Client: Here are my sequences. How does the minibinder sit on its target?

Target, bacterial small ribosomal subunit protein bS6: MRTYETVVILHPDLIGDELTAQIDKLKGYLEGEQAEILNIDNWGSRKLAYLVRKQPRGTFVLYIYQAPAAAIAEFERRLRIEDSVLKFQTVQLEKGYQAPAEPVAEESEEETASPVAETETAEGEATA

Starting minibinder: GPEEEEIARYWELRKQIMILFFQNHLPEFRERLGFARLTRFSVAELEAALAELRAEIKRREAQ

Computed backbone of the complex, before any changes:
């Protein structure tokens, strides 16, 4: 198991729910290769240095994950055949991943159950 | 603490550099500052690389 980062540049026409669905689809590819997702960061739509597959812009998404080395080849194989993926770049993080400090992470388990109740009500409980 | 602040700074610098690299065609910087090399840079080295990239981009935009 090693730590990797992959920057994926997605087609600029993917917005809103379609973008979220594609981000989740690629996450699923990593999880299908037994990867543990450490971070997913959407950097937004940005201009590109050149037209990439005739696009002047793309949406940048960072994936940081732990996976067996063999998973990288399969993940990248899937990325190459995704129509929405304009470009990608994978690099190993030899020193691993250290997240920026989270000041209240250890309190969230118990506290989250209580404060989320109001949030759940605000979300309309559509899942009942 | 100071270590946690340095980690946050490291990732912000990595993010800014990677975005600028993809947004601009800078072939001489690509050879020297490839993504694998950046993973080995210290915060100070990343700050210098970012400043250099920004100065070059600003110079090109003034053209």
């Amino acid at each position: 198991m090693r730590t990797y980062e992959t920057v994926v540049i997605l087609h600029p026409d993917l917005i809103g729910d379609e973008l979220t669905a594609q981000i989740d689809k690629l996450k699923g590819y990593l999880e299908g290769e037994q990867a543990e997702i450490l971070n997913i960061d959407n950097w937004g739509s940005r201009k590109l240095a050149y037209l990439v597959r005739k696009q002047p812009r793309g949406t940048f998404v960072l994936y940081i994950y732990q996976a067996p080395a063999a998973a990288i080849a399969e993940f990248e194989r899937r990325l190459r055949i995704e129509d929405s993926v304009l470009k990608f770049q994978t690099v190993q993080l030899e020193k691993g991943y250290q997240a920026p400090a989270e000041p209240v992470a250890e309190e969230s388990e118990e506290e989250t159950a209580s404060p989320v109740a109001e949030t759940e009500t605000a979300e309309g409980e559509a899942t009942a | 603490g100071p270590e946690e602040e340095e980690i946050a700074r490291y990732w912000e610098l990595r993010k800014q550099i990677m975005i600028l690299f993809f947004q601009n065609h800078l072939p001489e910087f690509r050879e020297r500052l490839g993504f694998a090399r950046l993973t080995r840079f210290s915060v100070a080295e990343l700050e210098a690389a970012l400043a250099e990239l920004r100065a070059e981009i600003k110079r090109r935009e003034a053209q």

Consultant: All structures and binding effects here are computed, so they may be mistaken. The binder's first helix lies across the target's strands. Binder M18, I19 and K15 gather around target W43, binder F22 meets target I9, F60 and K87, and binder R14 pairs with target E5. Binder W11 rests against target I64, L93 and Y97. The third helix reaches target Q89, L93 and E94.

Client: The first trial edits the binder with M18→W and Q23→F. Is that an improvement or a regression?

Consultant: A predicted regression. M18 sits against target V7 and W43, while Q23 only brushes the target's R46 to A49 stretch. The variant has no reliable placement. Added bulk may be responsible, but neither edit is isolated.

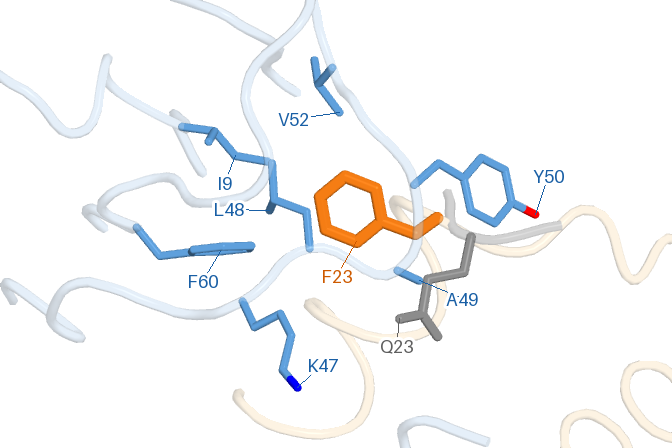
Q23→F near target K47, L48 and A49, with the old side chain gray, the new one orange and target residues blue. Only one of the repeated predictions is pictured each time, with dashes for its possible hydrogen bonds; the text goes by what most predictions agree on, which may be fewer bonds.

Client: I only have budget for variants that improve binding. Does I7→R with F22→W and R40→Y qualify?

Consultant: It doesn't; predicted binding is flat. R7 adds a hydrogen bond to the backbone of target A99, W22 keeps the phenylalanine's partners, and Y40 trades the salt bridge with target E94 for a hydrogen bond. Gains and losses may cancel.

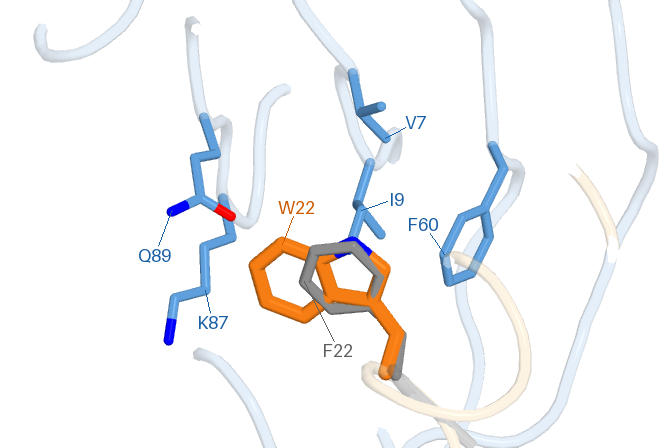
F22→W beside target I9, F60 and K87.

Client: Does the variant with M18→Y, N24→V and F35→S lose affinity?

Consultant: No, predicted affinity is preserved. Y18 keeps target V7 and W43 and hydrogen-bonds to target E5, so a ring can fit here. In the third helix, S35 hydrogen-bonds to target Q89 where F35 leaned on it. Position 24 stays peripheral.

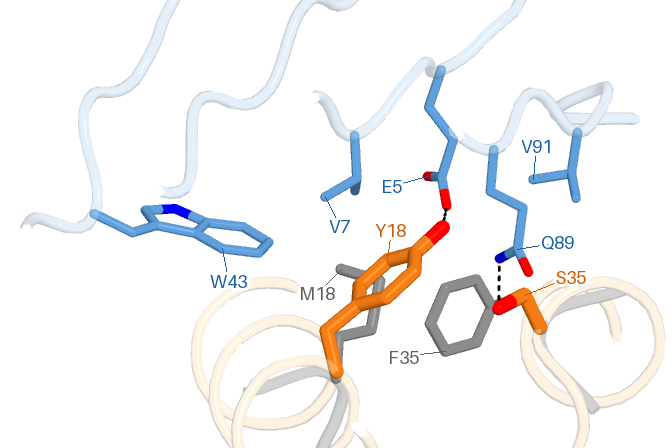
M18→Y and F35→S with target E5, V7, W43 and Q89.

Client: Is K15→I better, worse or the same as the parent sequence?

Consultant: Worse, by prediction. K15 lies against target W43, and with isoleucine no dependable binding arrangement emerges. Lysine's long, flexible chain may suit that ring better than a branched hydrocarbon does.

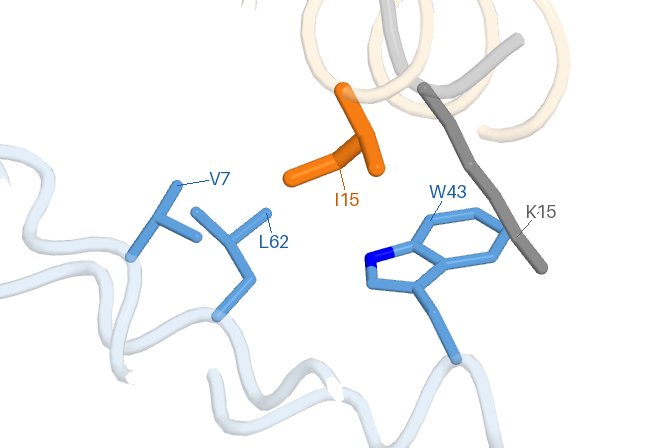
K15→I near target V7 and W43.

Client: How would you describe the impact of E4→A?

Consultant: Most likely negligible in the predictions. E4, early in the first helix, touches target A101, and alanine hardly reaches it. That contact seems dispensable.

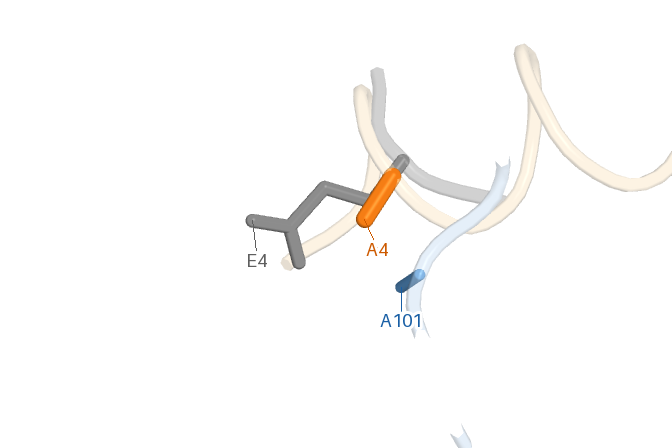
E4→A beside target A101.

Client: Is M18→I with F22→E and Q23→E favourable or unfavourable?

Consultant: Favourable, as modelled. I18 keeps target V7 and W43. E22 retains contact with target I9 and F60 and the backbone hydrogen bond to target A49, and adds a salt bridge with target K87. E23 settles against target K47, and binder F35 gains target V91. Acidic residues plausibly suit this basic patch, though no edit can be credited alone. All three carry forward in the parent sequence.

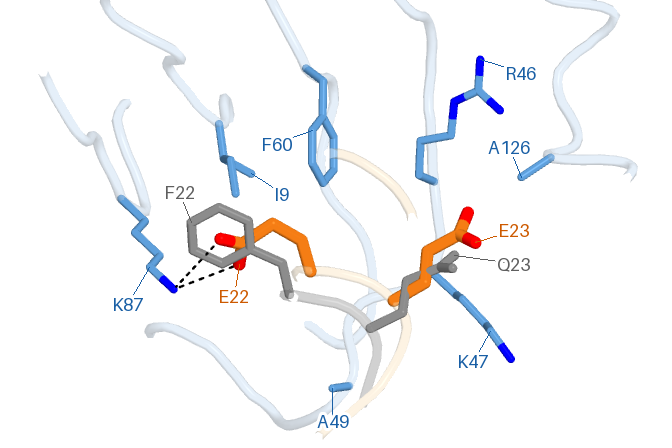
F22→E and Q23→E among target I9, K47, A49, F60 and K87.

Client: Is E4→M an improvement or a regression?

Consultant: Neither; it is predicted to perform on par. Methionine touches target A101 as glutamate does, again suggesting that this position matters little. The parent sequence stays.

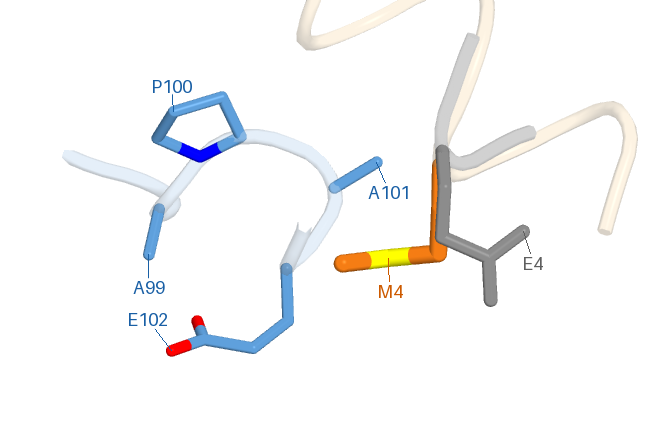
E4→M near target P100 and A101.

Client: Does E4→I with I18→M and A36→I earn a place in my budget?

Consultant: It doesn't; predicted binding goes down. I4 lets go of target A101, M18 touches the same target residues as I18, and I36 presses on target V91, which alanine only grazes. These contacts don't single out a cause.

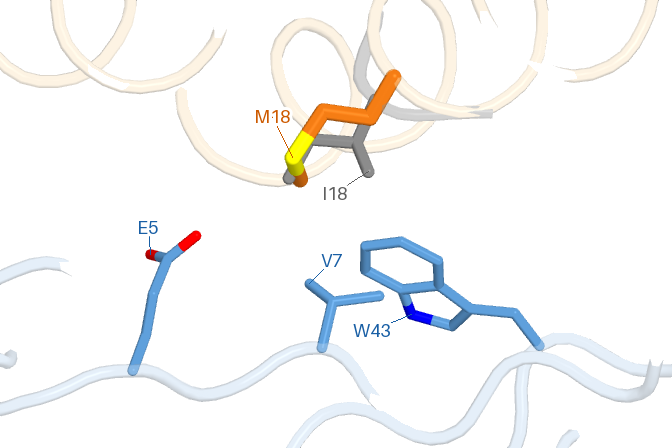
I18→M with target E5, V7 and W43.

Client: Does K15→L lose affinity?

Consultant: Yes, the predicted loss is large. Leucine removes a positive charge near target R46, which might seem helpful, yet the variant finds no convincing position. As with isoleucine, a shorter, purely hydrophobic side chain apparently cannot replace lysine against target W43.

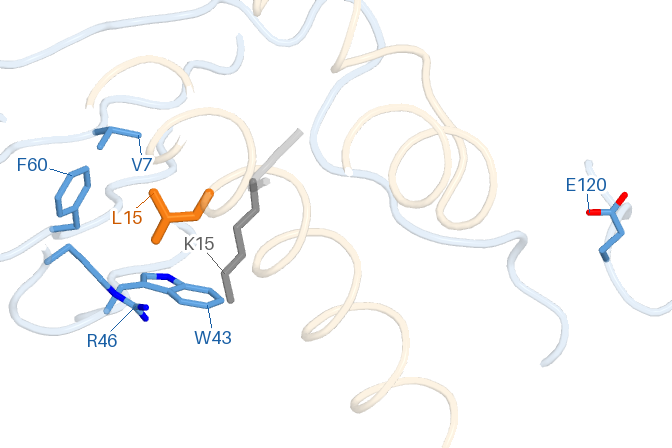
K15→L near target W43, R46 and F60.

Client: Is E22→Q with F41→L better, worse or the same?

Consultant: The same, as computed. Q22 keeps target I9, F60 and A49 and replaces the salt bridge to target K87 with a hydrogen bond. Position 41, in a binder loop, only skims target K95 either way. A full negative charge at 22 thus seems optional.

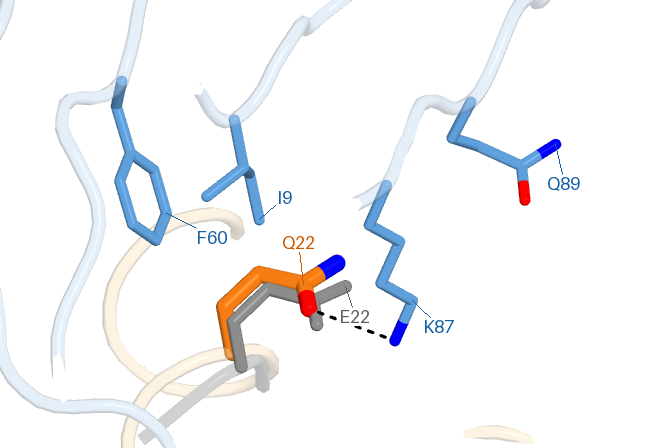
E22→Q beside target I9, F60 and K87.

Client: What impact does I7→Y have?

Consultant: A negative one is predicted. I7 touches target Q98 and P100, whereas tyrosine keeps only Q98. Binder F41 gains a backbone hydrogen bond to target K95, but the ring may fit this target loop less well.

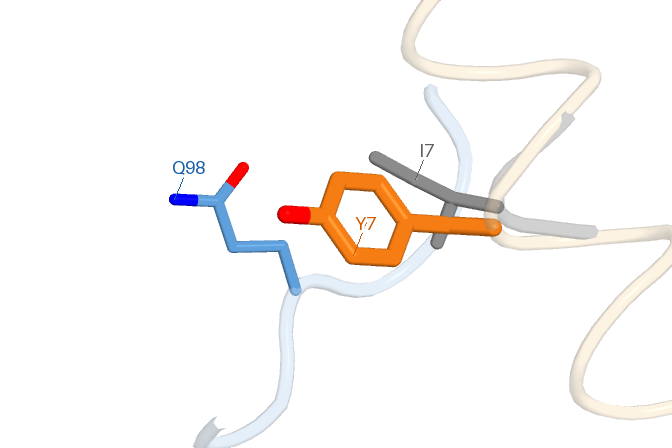
I7→Y beside target Q98, with the old binder laid onto the new pose.

Client: Is F35→Q favourable or unfavourable?

Consultant: Strongly favourable in the predictions. Glutamine keeps phenylalanine's contacts with target Q89 and V91 and adds a hydrogen bond to target E5. It probably has both the length to cover the strand surface and a polar tip for the glutamate; the earlier serine bonded only to Q89. Q35 joins the parent sequence.

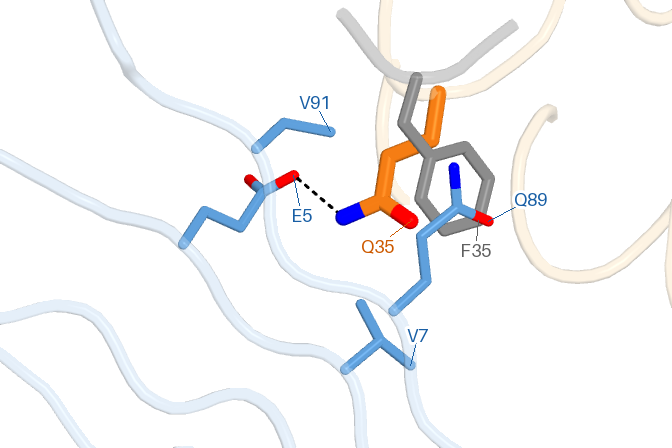
F35→Q among target E5, V7, Q89 and V91.

Client: Is E4→A with L38→T an improvement or a regression?

Consultant: A predicted improvement, and both edits carry forward. A4 scarcely reaches target A101, and position 38 makes no lasting target contact before or after. Elsewhere, binder I19 gains target F60 and binder T39 gains target L93. Since E4→A alone is neutral on an earlier parent sequence, T38 may be adjusting how the helices sit, but it is never tested alone.

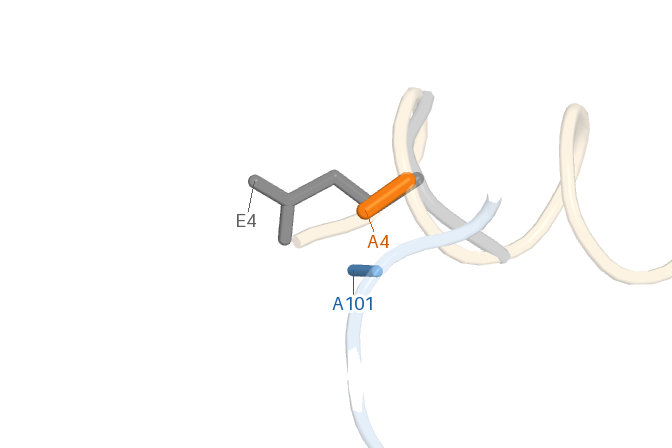
E4→A next to target A101.

Client: On my budget, does W11→Y qualify?

Consultant: It doesn't; predicted binding falls sharply. W11 nestles against target I64, Y97 and P100 and hydrogen-bonds to the backbone of target Q98. Tyrosine loses P100 and bonds to the backbone of target G96 instead. Tryptophan's larger ring system seems to span this site better.

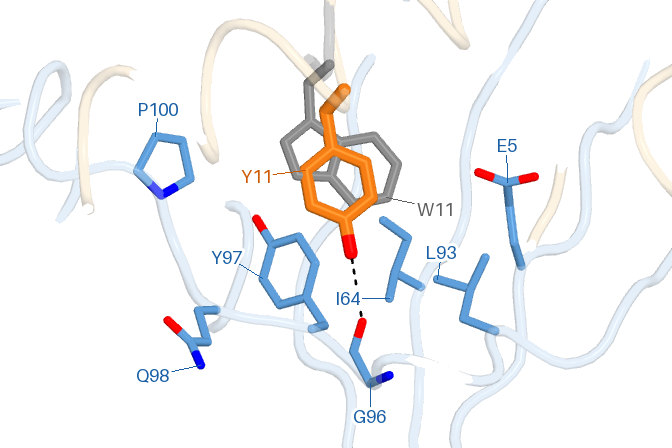
W11→Y among target I64, G96, Y97, Q98 and P100.

Client: Does E23→K with Q35→R lose affinity?

Consultant: Yes, a great deal by prediction. R35 forms a salt bridge with target E5 and K23 makes a backbone hydrogen bond with target A49. However, binder E22 loses its own bond to A49, and binder I19 loses target F60. The longer arginine may shift the binder, or lysine may be unwelcome near target R46 and K47.

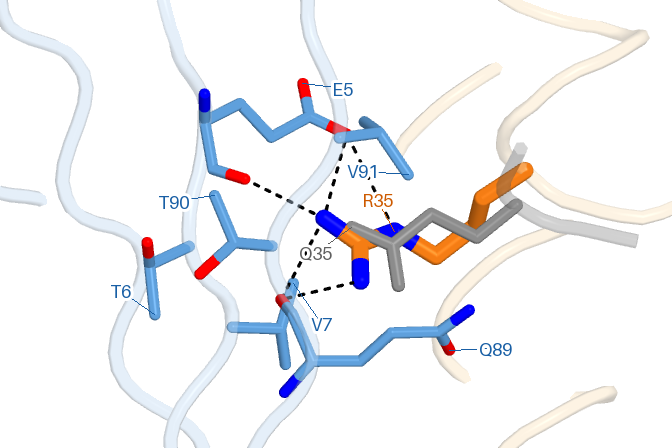
Q35→R with target E5, V7, Q89 and V91.

Client: Is R14→L better, worse or the same?

Consultant: Far worse, as predicted. Leucine cannot form the salt bridge that R14 makes with target E5, and the binder's placement becomes uncertain. That charge pair probably anchors the first helix.

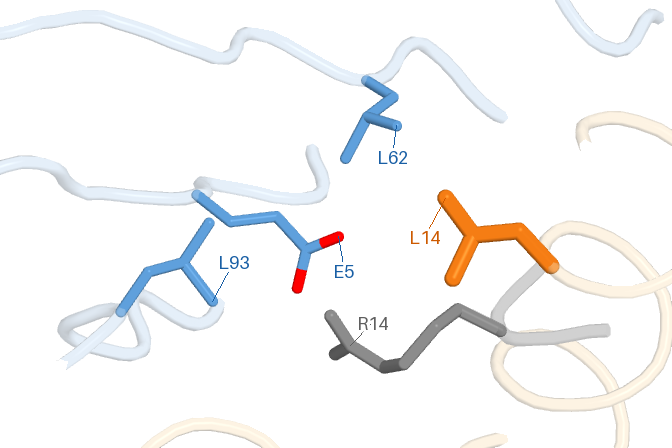
R14→L near target E5, L62 and L93.

Client: How would you describe the impact of I19→E with E22→D?

Consultant: Very negative, in the predictions, with no trustworthy bound structure. I19 covers target W43, R46 and F60, so glutamate would put a charge against aromatic rings. Aspartate is shorter than E22 and might fail to span target I9, F60 and K87. Either edit could be responsible.

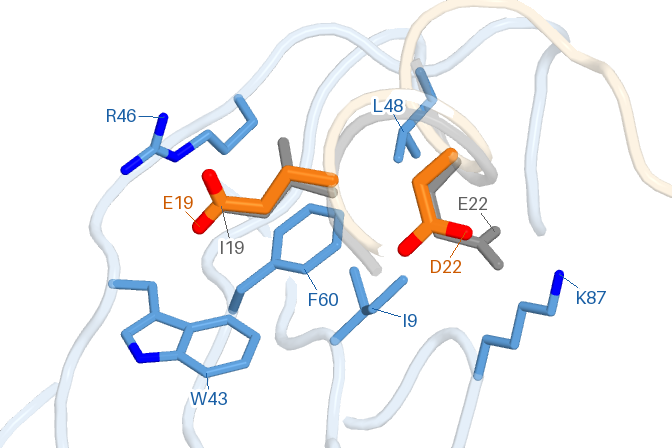
E22→D and I19→E near target W43, R46, F60 and K87, with the variant laid onto the earlier design's pose.

Client: Is I18→V with R40→P favourable or unfavourable?

Consultant: Strongly unfavourable, as modelled. The smaller V18 keeps target W43 but loses target V7. P40 gives up the salt bridge with target E94 and the backbone hydrogen bond to target K95, and binder Q35 loses its contacts too. Proline may distort the third helix, though the two edits aren't separated.

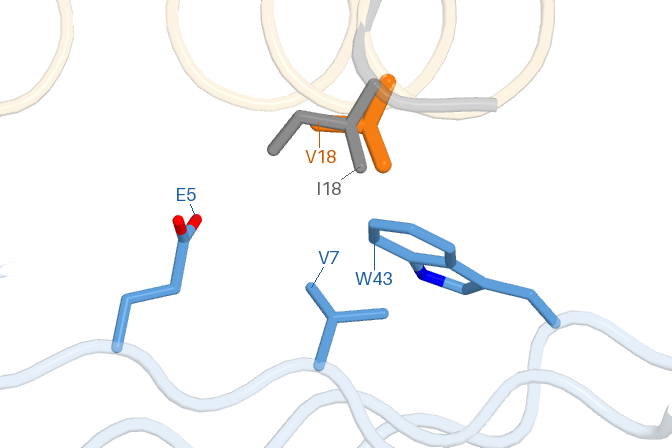
I18→V with target E5, V7 and W43.

Client: Is K15→R with E23→Q an improvement or a regression?

Consultant: A large predicted regression. R15 still lies on target W43 near R46, and position 23 remains marginal, so the local contacts don't explain it. Farther off, binder I19 loses target F60, and binder Q35 loses its bond to target E5 while binder R37 pairs with that glutamate. This suggests a shift in how the binder sits.

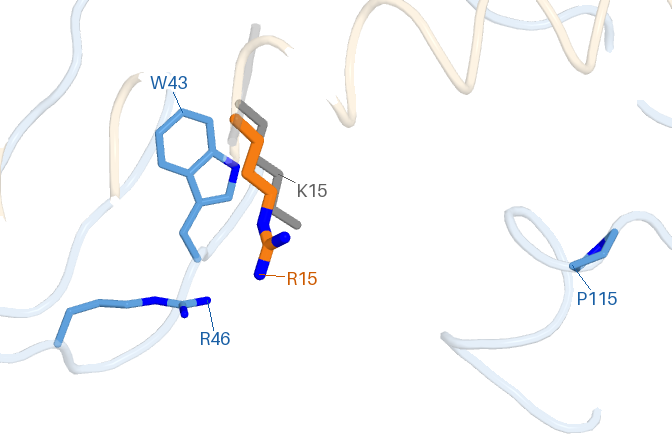
K15→R beside target W43 and R46.

Client: Which design comes out best, and what does this target want?

Consultant: The best carries E4→A, M18→I, F22→E, Q23→E, F35→Q and L38→T. It is predicted to bind far better than the start, with a confidently modelled interface.

Final minibinder: GPEAEEIARYWELRKQIIILFEENHLPEFRERLGQARTTRFSVAELEAALAELRAEIKRREAQ

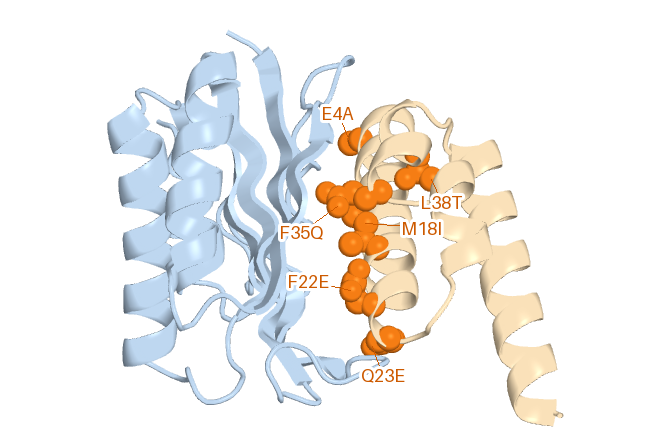
The whole final complex, with the target pale blue, the binder pale orange and side chains that differ from the start as orange spheres.

Consultant: The predictions favor a first helix with tryptophan at 11 against target I64, Y97 and P100, arginine at 14 for target E5, and lysine at 15 along target W43. They favor isoleucines at 18 and 19 to cover target V7, W43 and F60, and at 7 beside target P100. Binder position 22 suits glutamate or glutamine, touching target I9 and F60 while bonding to K87. In the third helix, glutamine at 35 gives the clearest predicted gain from a single edit, reaching target E5, Q89 and V91, while binder R40 pairs with target E94. Position 4 tolerates several side chains.

The predictions argue against branched hydrophobic residues at 15, leucine at 14, and tyrosine at 7 or 11. More tentatively, since these come in combinations, avoid a charge at 19, shorter side chains at 18 or 22, positive charges at 23 or 35, and proline at 40. A new salt bridge is not enough if the rest of the interface slips.